A binder at this site on a Paenibacillaceae serine protease had to satisfy two kinds of chemistry at once. Loops rich in proline and aliphatic residues offered nonpolar surface and backbone groups for hydrogen bonding, while lysine, arginine and glutamate side chains lay alongside them. Covering such a surface removes water from nonpolar atoms, which is favorable, but risks burying charges without partners.

Target sequence: MKRKTAHVTRTFRKPSHMHPANFFVPIVEKTTPAIISITTEDYVVNRKMSQILHHFLFPNSQAPGKEVRRSFGTGFIIHPRGYVLTSEHVIHNAKTIYVKLASGETKPAEVMWSDQKRDLTLLRITTVRGPLPVLPLGSSTEVQVGEMVISIGNPLGLENTVTTGIISAKNRPVQIAGRKYEDIIQTDAAINPGNSGGPLINMNGEAIGMNAFIIRDNHGLGFAIGIDSIKPLIRKFL

The starting binder was a nanobody of 114 residues: QVQLVESGGGLVQVGGSLRLSCVVSGSIDGLQNTGWYRQAPGKRREMVADIWNEDIITYAGSVKGRFTISRDNAKKTSYLQMNNVKPEDTGVYYCRLYEFETYWGQGTQVTVSS

Predicted starting complex, target first:
Amino acid sequence: MKRKTAHVTRTFRKPSHMHPANFFVPIVEKTTPAIISITTEDYVVNRKMSQILHHFLFPNSQAPGKEVRRSFGTGFIIHPRGYVLTSEHVIHNAKTIYVKLASGETKPAEVMWSDQKRDLTLLRITTVRGPLPVLPLGSSTEVQVGEMVISIGNPLGLENTVTTGIISAKNRPVQIAGRKYEDIIQTDAAINPGNSGGPLINMNGEAIGMNAFIIRDNHGLGFAIGIDSIKPLIRKFL
Amino acid sequence: QVQLVESGGGLVQVGGSLRLSCVVSGSIDGLQNTGWYRQAPGKRREMVADIWNEDIITYAGSVKGRFTISRDNAKKTSYLQMNNVKPEDTGVYYCRLYEFETYWGQGTQVTVSS
């Protein structure tokens, strides 16, 4: 008995992700295993006046307990032993830090080093069982204006968000919100709270910077801190 | 402390085969990010093959289908199997290890002759 179907067009269709023009796809696949989601928790102590007033108005009830504030952000693994680079503003003074790996596992992490003025934090994942995927670091001093780049974030731990652009300018100091950013890479790749703390990646799949912030001046400019200024600050902890 | 030593280079006829080895010594966390690069006279060092985060293998277009990168974590050794070699494969071959710092071997010469 023959199964006959019309296969006139069924030789072999090349999936669109394999088209040569889709050169970002292999870079994204190569780099995303090292991108992690960060969740922080902090306890907010009830105000004493609020507790006093509550007891005064409702003497037979207990005051509301502590509240937990949660923040979300992106980071990336830079060493097989579980060292993670992220921005300080993702972490703040959080008491509890969790990292969600690309594998889906959630691990506790601790701050190894932080610099508020530079908006940098180095974390260590404390329960590493064997080497973790890493994102290799390239060079921010060797990149050229006009090079294509991507930014990757995973702030919710579900799926990576990818944006693309070019290097628009470099080596331009900027001061914003009480932070002084030196060794800056300016890009028109969209930088937003979701990919802040995540990497700016070159076409070799190497991190050349850490995404820091945007300027709300109608230009939509994004900034990353150059990786070559970060390496000397953190090398001694690794 | 970390040292990479290549071996297995030499003279090979067009269409022939060579296997390069790179033995890593010193304190490392593994061979998750290792690769082979080559440099022809007067040219920049360029990637031939690499292993990225244990599972992702990339080849330069000029060697795809002819060369195979592999490793043995127990022996701390990376390999490059070179088949059907061509004159343009001539050069100094370097192994690379990345763990935060990049480590390079001294290189091994491969010369393809007709």

All structures and binding outcomes here were computed predictions, with no experiment behind them. Residues are numbered sequentially along each chain, without an antibody numbering scheme.

In the starting model, the binder's W52 in CDR2 and its Y98 and F100 in CDR3 laid aromatic rings on the target. Its D29, D50 and E101 formed salt bridges with the target's R81, K30 and R235, respectively. This sequence was the first working design, the best so far against which each variant was judged.

## W52Y+N53G

In terms of predicted binding, W52Y+N53G was a large step backward. The binder's W52 had rested against target K30, P136 and G205, while its N53 had contacted P133 and hydrogen-bonded to the backbone of V134. The variant could not be placed reliably on the target. A smaller ring and a more flexible loop may both have contributed, but their effects could not be separated.

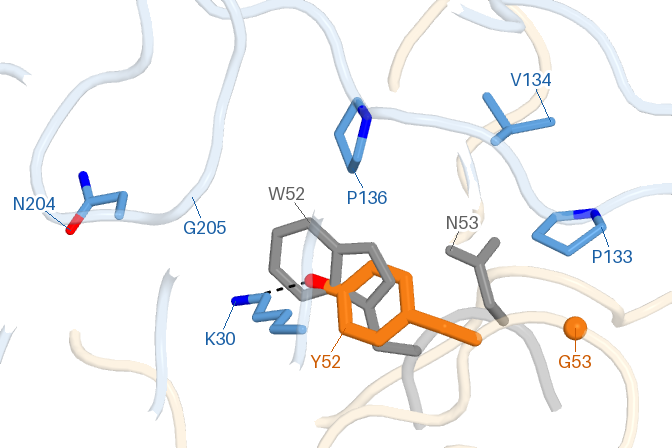
W52Y+N53G is shown with old side chains in gray, new in orange, and target residues, including K30, P133, V134 and P136, in blue. Throughout, dashed lines are the polar contacts of just the one model drawn; the text follows the consensus of the predictions, so the two can differ.

## Y98D

The computed verdict on Y98D was sharply reduced binding. The binder's tyrosine had covered target V134 and P136 and made a hydrogen bond to the backbone of L137. With aspartate, no dependable complex emerged. A short, charged side chain probably could neither cover that nonpolar surface nor reach the same backbone partner.

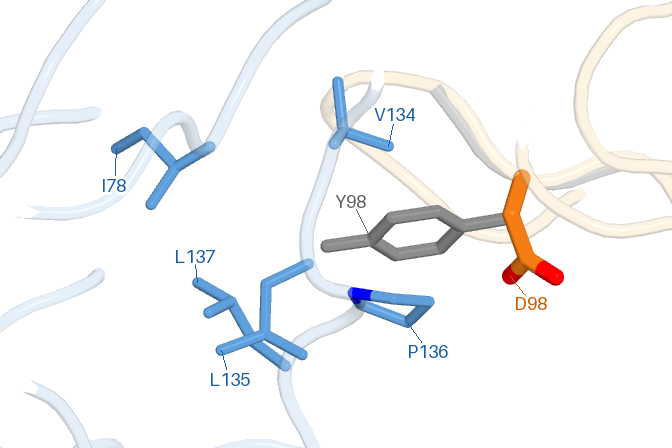
Y98D is overlaid on the earlier pose beside target V134, P136 and L137.

## N33G+Y98R

All told, the N33G+Y98R variant was predicted to bind far more weakly. The binder's N33 had only grazed target V134, whereas Y98 had lain against both V134 and P136. The variant's orientation was uncertain. Exchanging the ring for another charged group was the likelier cause, although glycine could also have loosened CDR1.

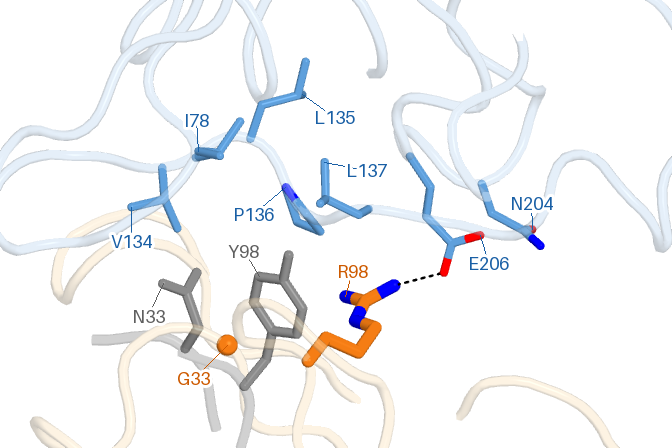
N33G+Y98R is shown near target V134, P136, L137 and E206.

## W52E+Y98L

For W52E+Y98L, the prediction pointed to a large loss of affinity. Both of the binder's rings that met target P136 were removed, and no convincing binding mode remained. Leucine kept position 98 nonpolar but had no side-chain group for hydrogen bonding. Glutamate might in principle have paired with target K30, yet that possibility did not rescue the combination.

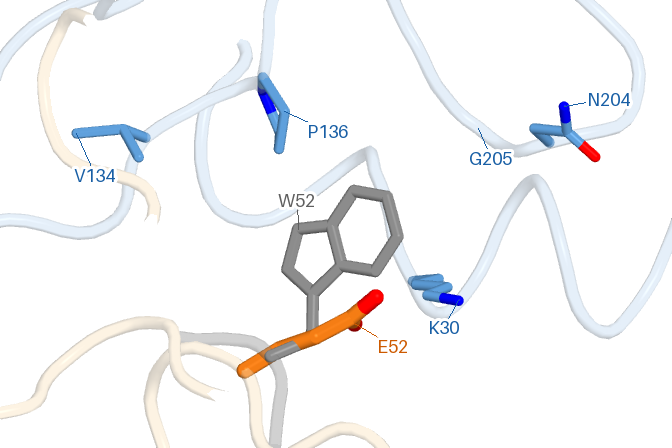
W52E is superimposed on the earlier pose with target K30, P136 and G205.

## R96E

R96E was a major setback for modelled binding. The binder's R96 had made only marginal contact with target E206, so direct contacts hardly explained why the variant lacked a well-defined pose. Charges act over a distance, however, and the reversal plausibly turned attraction to E206 into repulsion. The starting sequence remained the working design.

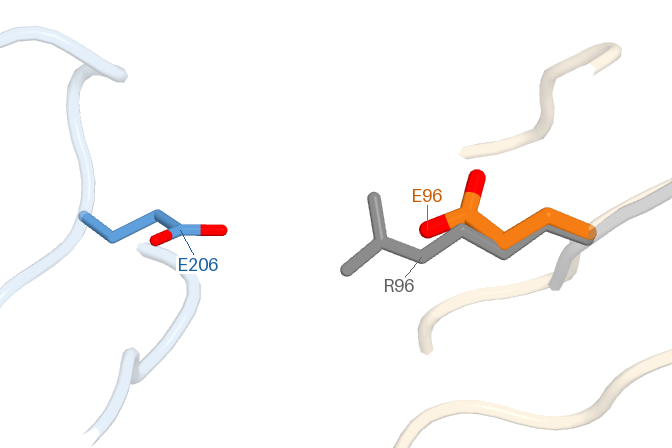
R96E is laid onto the earlier pose opposite target E206.

## N53A

The verdict on N53A was improved predicted binding. Alanine kept the binder's contact with target P133 but gave up V134, including the backbone hydrogen bond. The binder's N33 now bonded to that backbone instead, and its Q32 gained a hydrogen bond to the backbone of target P131 and contact with L132. Meanwhile, binder Y98 lost its V134 contact and its bond to L137.

The smaller side chain apparently let CDR1 settle against the target loop, outweighing these losses. N53A entered the working design.

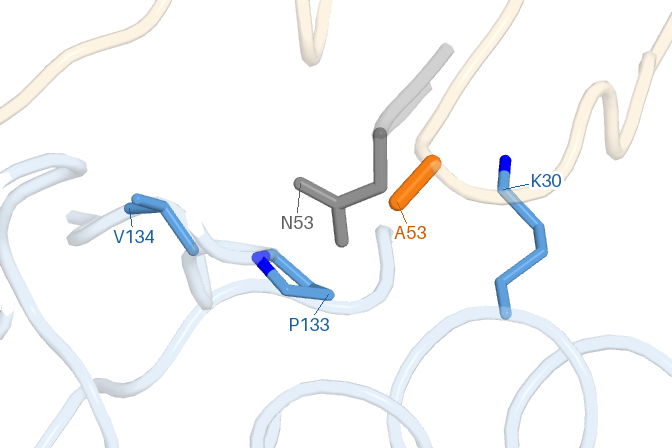
N53A is shown beside target K30, P133 and V134.

## A53H+F100I

Overall, A53H+F100I was expected to bind much less tightly. The binder's A53 had touched target P133, and its F100 had nestled among I78, L137, K231, I234, R235 and L238. The new contacts could not be assigned with confidence. Histidine may have crowded a position suited to a small residue, and branched isoleucine may have fitted poorly where a flat ring had been.

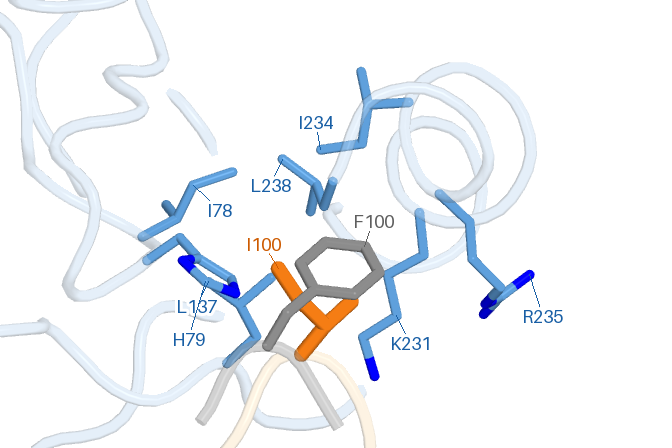
F100I is shown among target I78, L137, K231, I234, R235 and L238.

## Q32Y

The computed reading of Q32Y was a loss in affinity. The binder's glutamine had contacted target P131 and L132 and hydrogen-bonded to the P131 backbone, while tyrosine merely leaned on P131. Elsewhere, binder W52 gained target T31, but binder E54 and E99 lost target P33 and P80, respectively. The rigid ring seemed to shift the interface without replacing the amide's polar interaction.

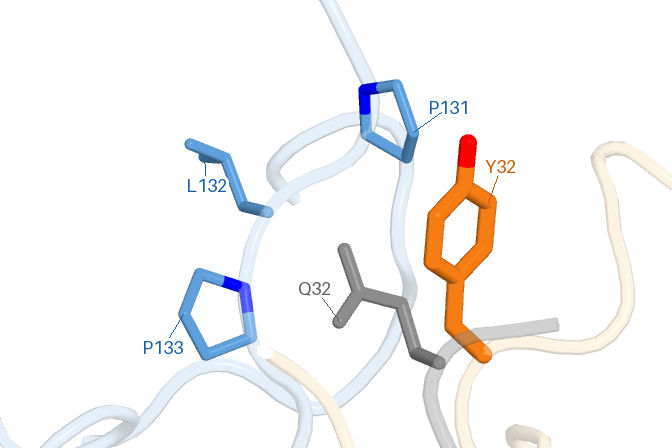
Q32Y is shown against target P131, L132 and P133.

## R96Y

In predicted binding, R96Y fell far behind the working design. By this stage the binder's R96 formed a salt bridge with target E206, and with tyrosine there the complex was poorly defined. Since both an acidic and a neutral replacement had fared badly, the positive charge itself probably mattered.

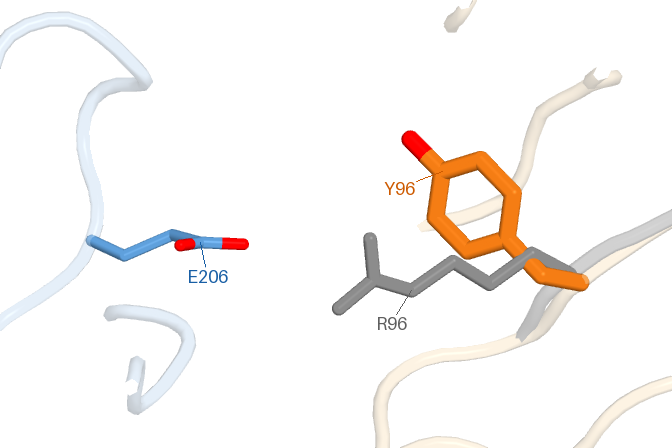
R96Y is overlaid on the earlier pose next to target E206.

## S27Y+Q32W

The modelled verdict on S27Y+Q32W was greatly reduced binding. The binder's S27 had scarcely reached target R81, and tyrosine added both packing and a hydrogen bond there. Tryptophan at 32 kept contact with target P131 but lost L132 and the backbone hydrogen bond, just as tyrosine had. That parallel suggested that position 32 disfavored bulky rings, though S27Y might have shared the blame despite its new contacts.

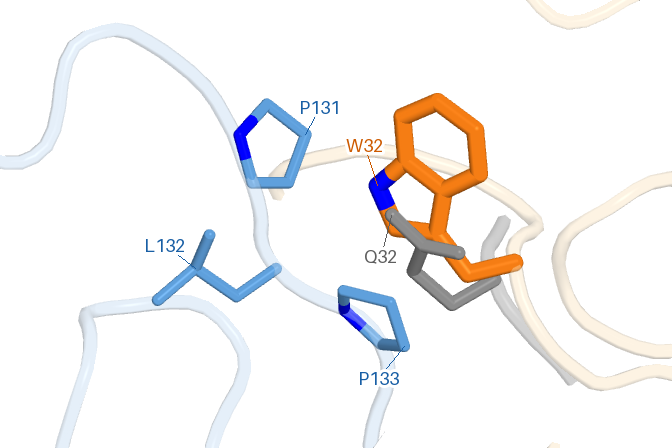
Q32W is shown alongside target P131, L132 and P133.

## D50N

All told, the D50N variant bound far more weakly in the prediction. The binder's D50 had formed a salt bridge with target K30, and the variant found no trustworthy placement. Asparagine nearly matches aspartate in size and can still form hydrogen bonds, so the missing negative charge was the most economical explanation.

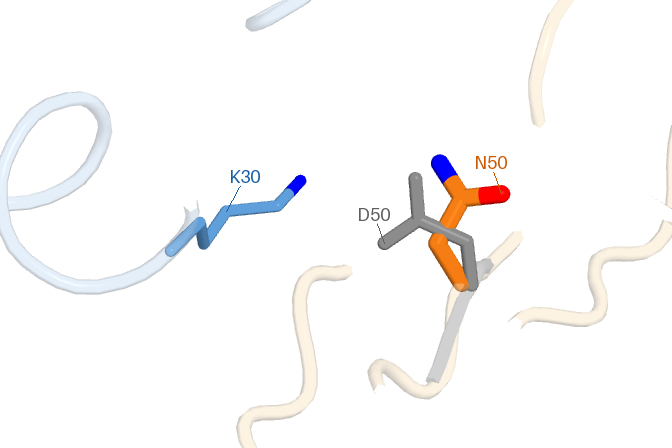
D50N is superimposed on the earlier pose facing target K30.

## N33V+T58S

For N33V+T58S, the prediction indicated a gain in affinity. Binder position 33 exchanged a hydrogen bond to the backbone of target V134 for nonpolar contact with P136, while serine at 58 preserved threonine's hydrogen bond to target K30. The binder's Y98 regained its backbone bond to target L137 and also lay against that residue. Binder Q32 lost its bond to target P131 but reached P80.

Valine's compatibility with the proline ring offered a plausible explanation, although neither mutation was tested alone. Both joined N53A in the working design.

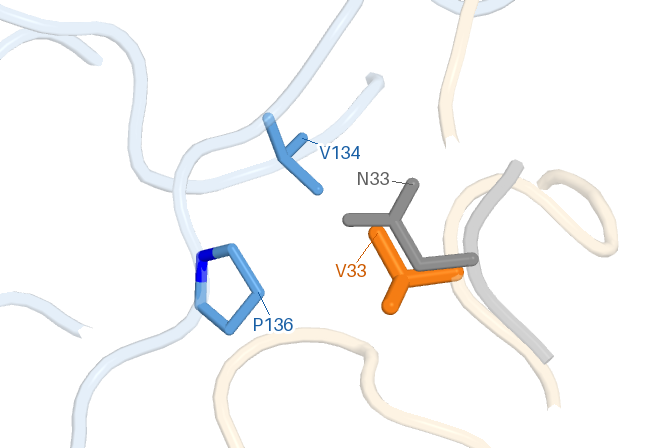
N33V is shown next to target V134 and P136.

## E99D

In terms of computed binding, E99D was a step backward. The binder's glutamate had lain along target H79 and P80, whereas aspartate only brushed P80. Binder Q32 traded its contacts with target P80 and P131 for a backbone hydrogen bond to L132, and binder F100 lost target K231. With the charge unchanged, the reach supplied by one methylene group appeared to matter.

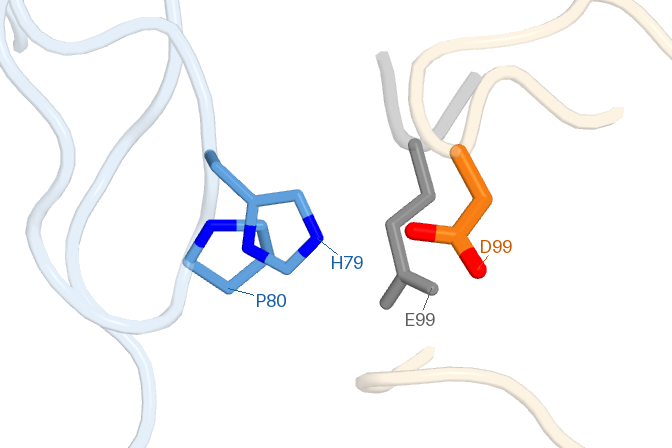
E99D is shown beside target H79 and P80.

## Y98V+F100Q

The verdict on Y98V+F100Q was a steep drop in predicted binding. The binder's Y98 had spanned target V134, P136 and L137, and its F100 had joined L137 to the surface around I234 and L238. No reliable arrangement was found for the variant. Valine lacked tyrosine's length and hydroxyl, and glutamine brought a polar amide, so together they probably removed much of the nonpolar fit of CDR3.

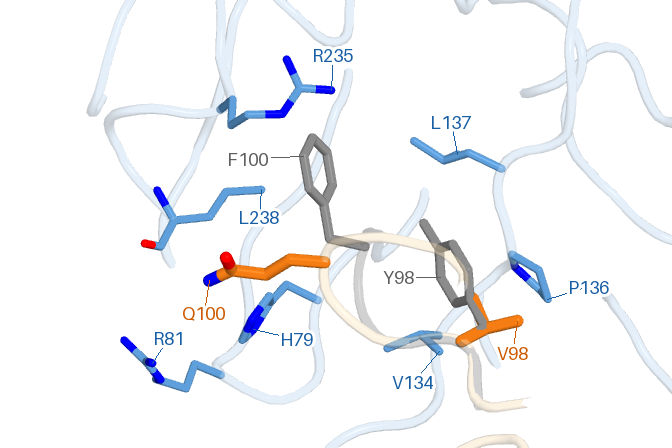
Y98V+F100Q is laid onto the earlier pose near target V134, P136, L137, R235 and L238.

## W52N

The W52N variant was expected to bind the target much more weakly. The binder's tryptophan had stretched across target K30, T31, P136 and G205, and asparagine left the binding mode unresolved. This variant isolated position 52, previously changed only in pairs, and supported the inference that the broad indole covered a surface that smaller side chains could not.

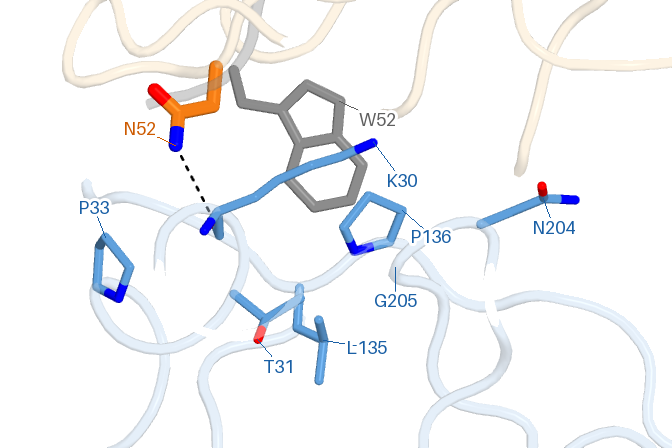
W52N is shown with target K30, T31, P136 and G205.

## T34I+E54N

The modelled reading of T34I+E54N was a large loss in affinity. Binder position 34 made no consistent target contact before or after, while position 54 exchanged contact with target P33 for a hydrogen bond to the backbone of E29. The salt bridge from binder D50 to target K30 disappeared, binder A53 left target P133, and binder Q32 moved from target P131 to V134. The broken ion pair echoed D50N, but either mutation could have caused the rearrangement.

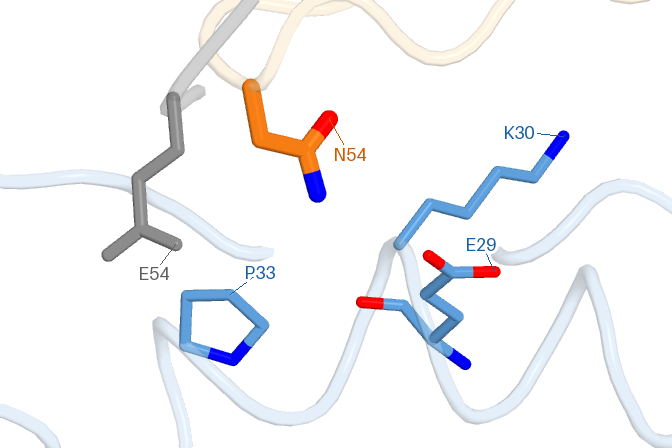
E54N is shown near target E29, K30 and P33.

## I56L+F100A

For predicted binding, I56L+F100A was a long step backward. The binder's I56 had rested on target K30, and its F100 on L137, K231, I234, R235 and L238. The variant's position on the target was uncertain. Removing the phenyl ring probably cost more than exchanging isoleucine for its isomer, although the pair could not establish this.

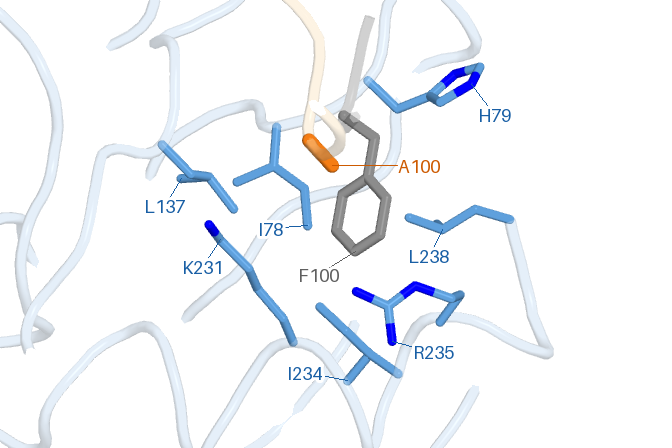
F100A is overlaid on the earlier pose among target L137, K231, I234, R235 and L238.

## The resulting design

The best design carried N33V+N53A+T58S. It was predicted to bind far better than the starting nanobody, with moderate confidence in the modelled interface.

Final sequence: QVQLVESGGGLVQVGGSLRLSCVVSGSIDGLQVTGWYRQAPGKRREMVADIWAEDIISYAGSVKGRFTISRDNAKKTSYLQMNNVKPEDTGVYYCRLYEFETYWGQGTQVTVSS

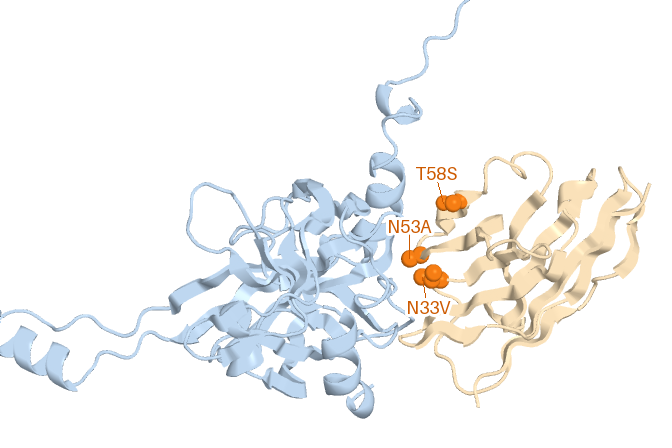
The final complex is shown with the target in pale blue, the binder in pale orange and the side chains changed by N33V+N53A+T58S as orange spheres.

The predictions favored an aromatic core on the binder: W52 across target K30 and P136, Y98 along V134 to L137, and F100 beside L137, I234 and L238. The evidence for F100 was less direct, since it was only mutated in pairs. Around this core they favored complementary charges, especially binder D50 against target K30 and binder R96 against target E206. The salt bridges of binder D29 and E101 persisted but were never tested.

Near the target's prolines, the preferred binder side chains were a small alanine at 53, a flexible glutamine at 32, a full-length glutamate at 99 and a compact valine at 33, the last tested together with serine at 58. The changes to avoid were shrinking or charging the aromatic core, neutralizing or reversing the paired charges, and placing bulky rings at 32. An added hydrogen bond was a poor guide on its own: both predicted improvements gave up some hydrogen bonds while keeping the aromatic and charged residues in place.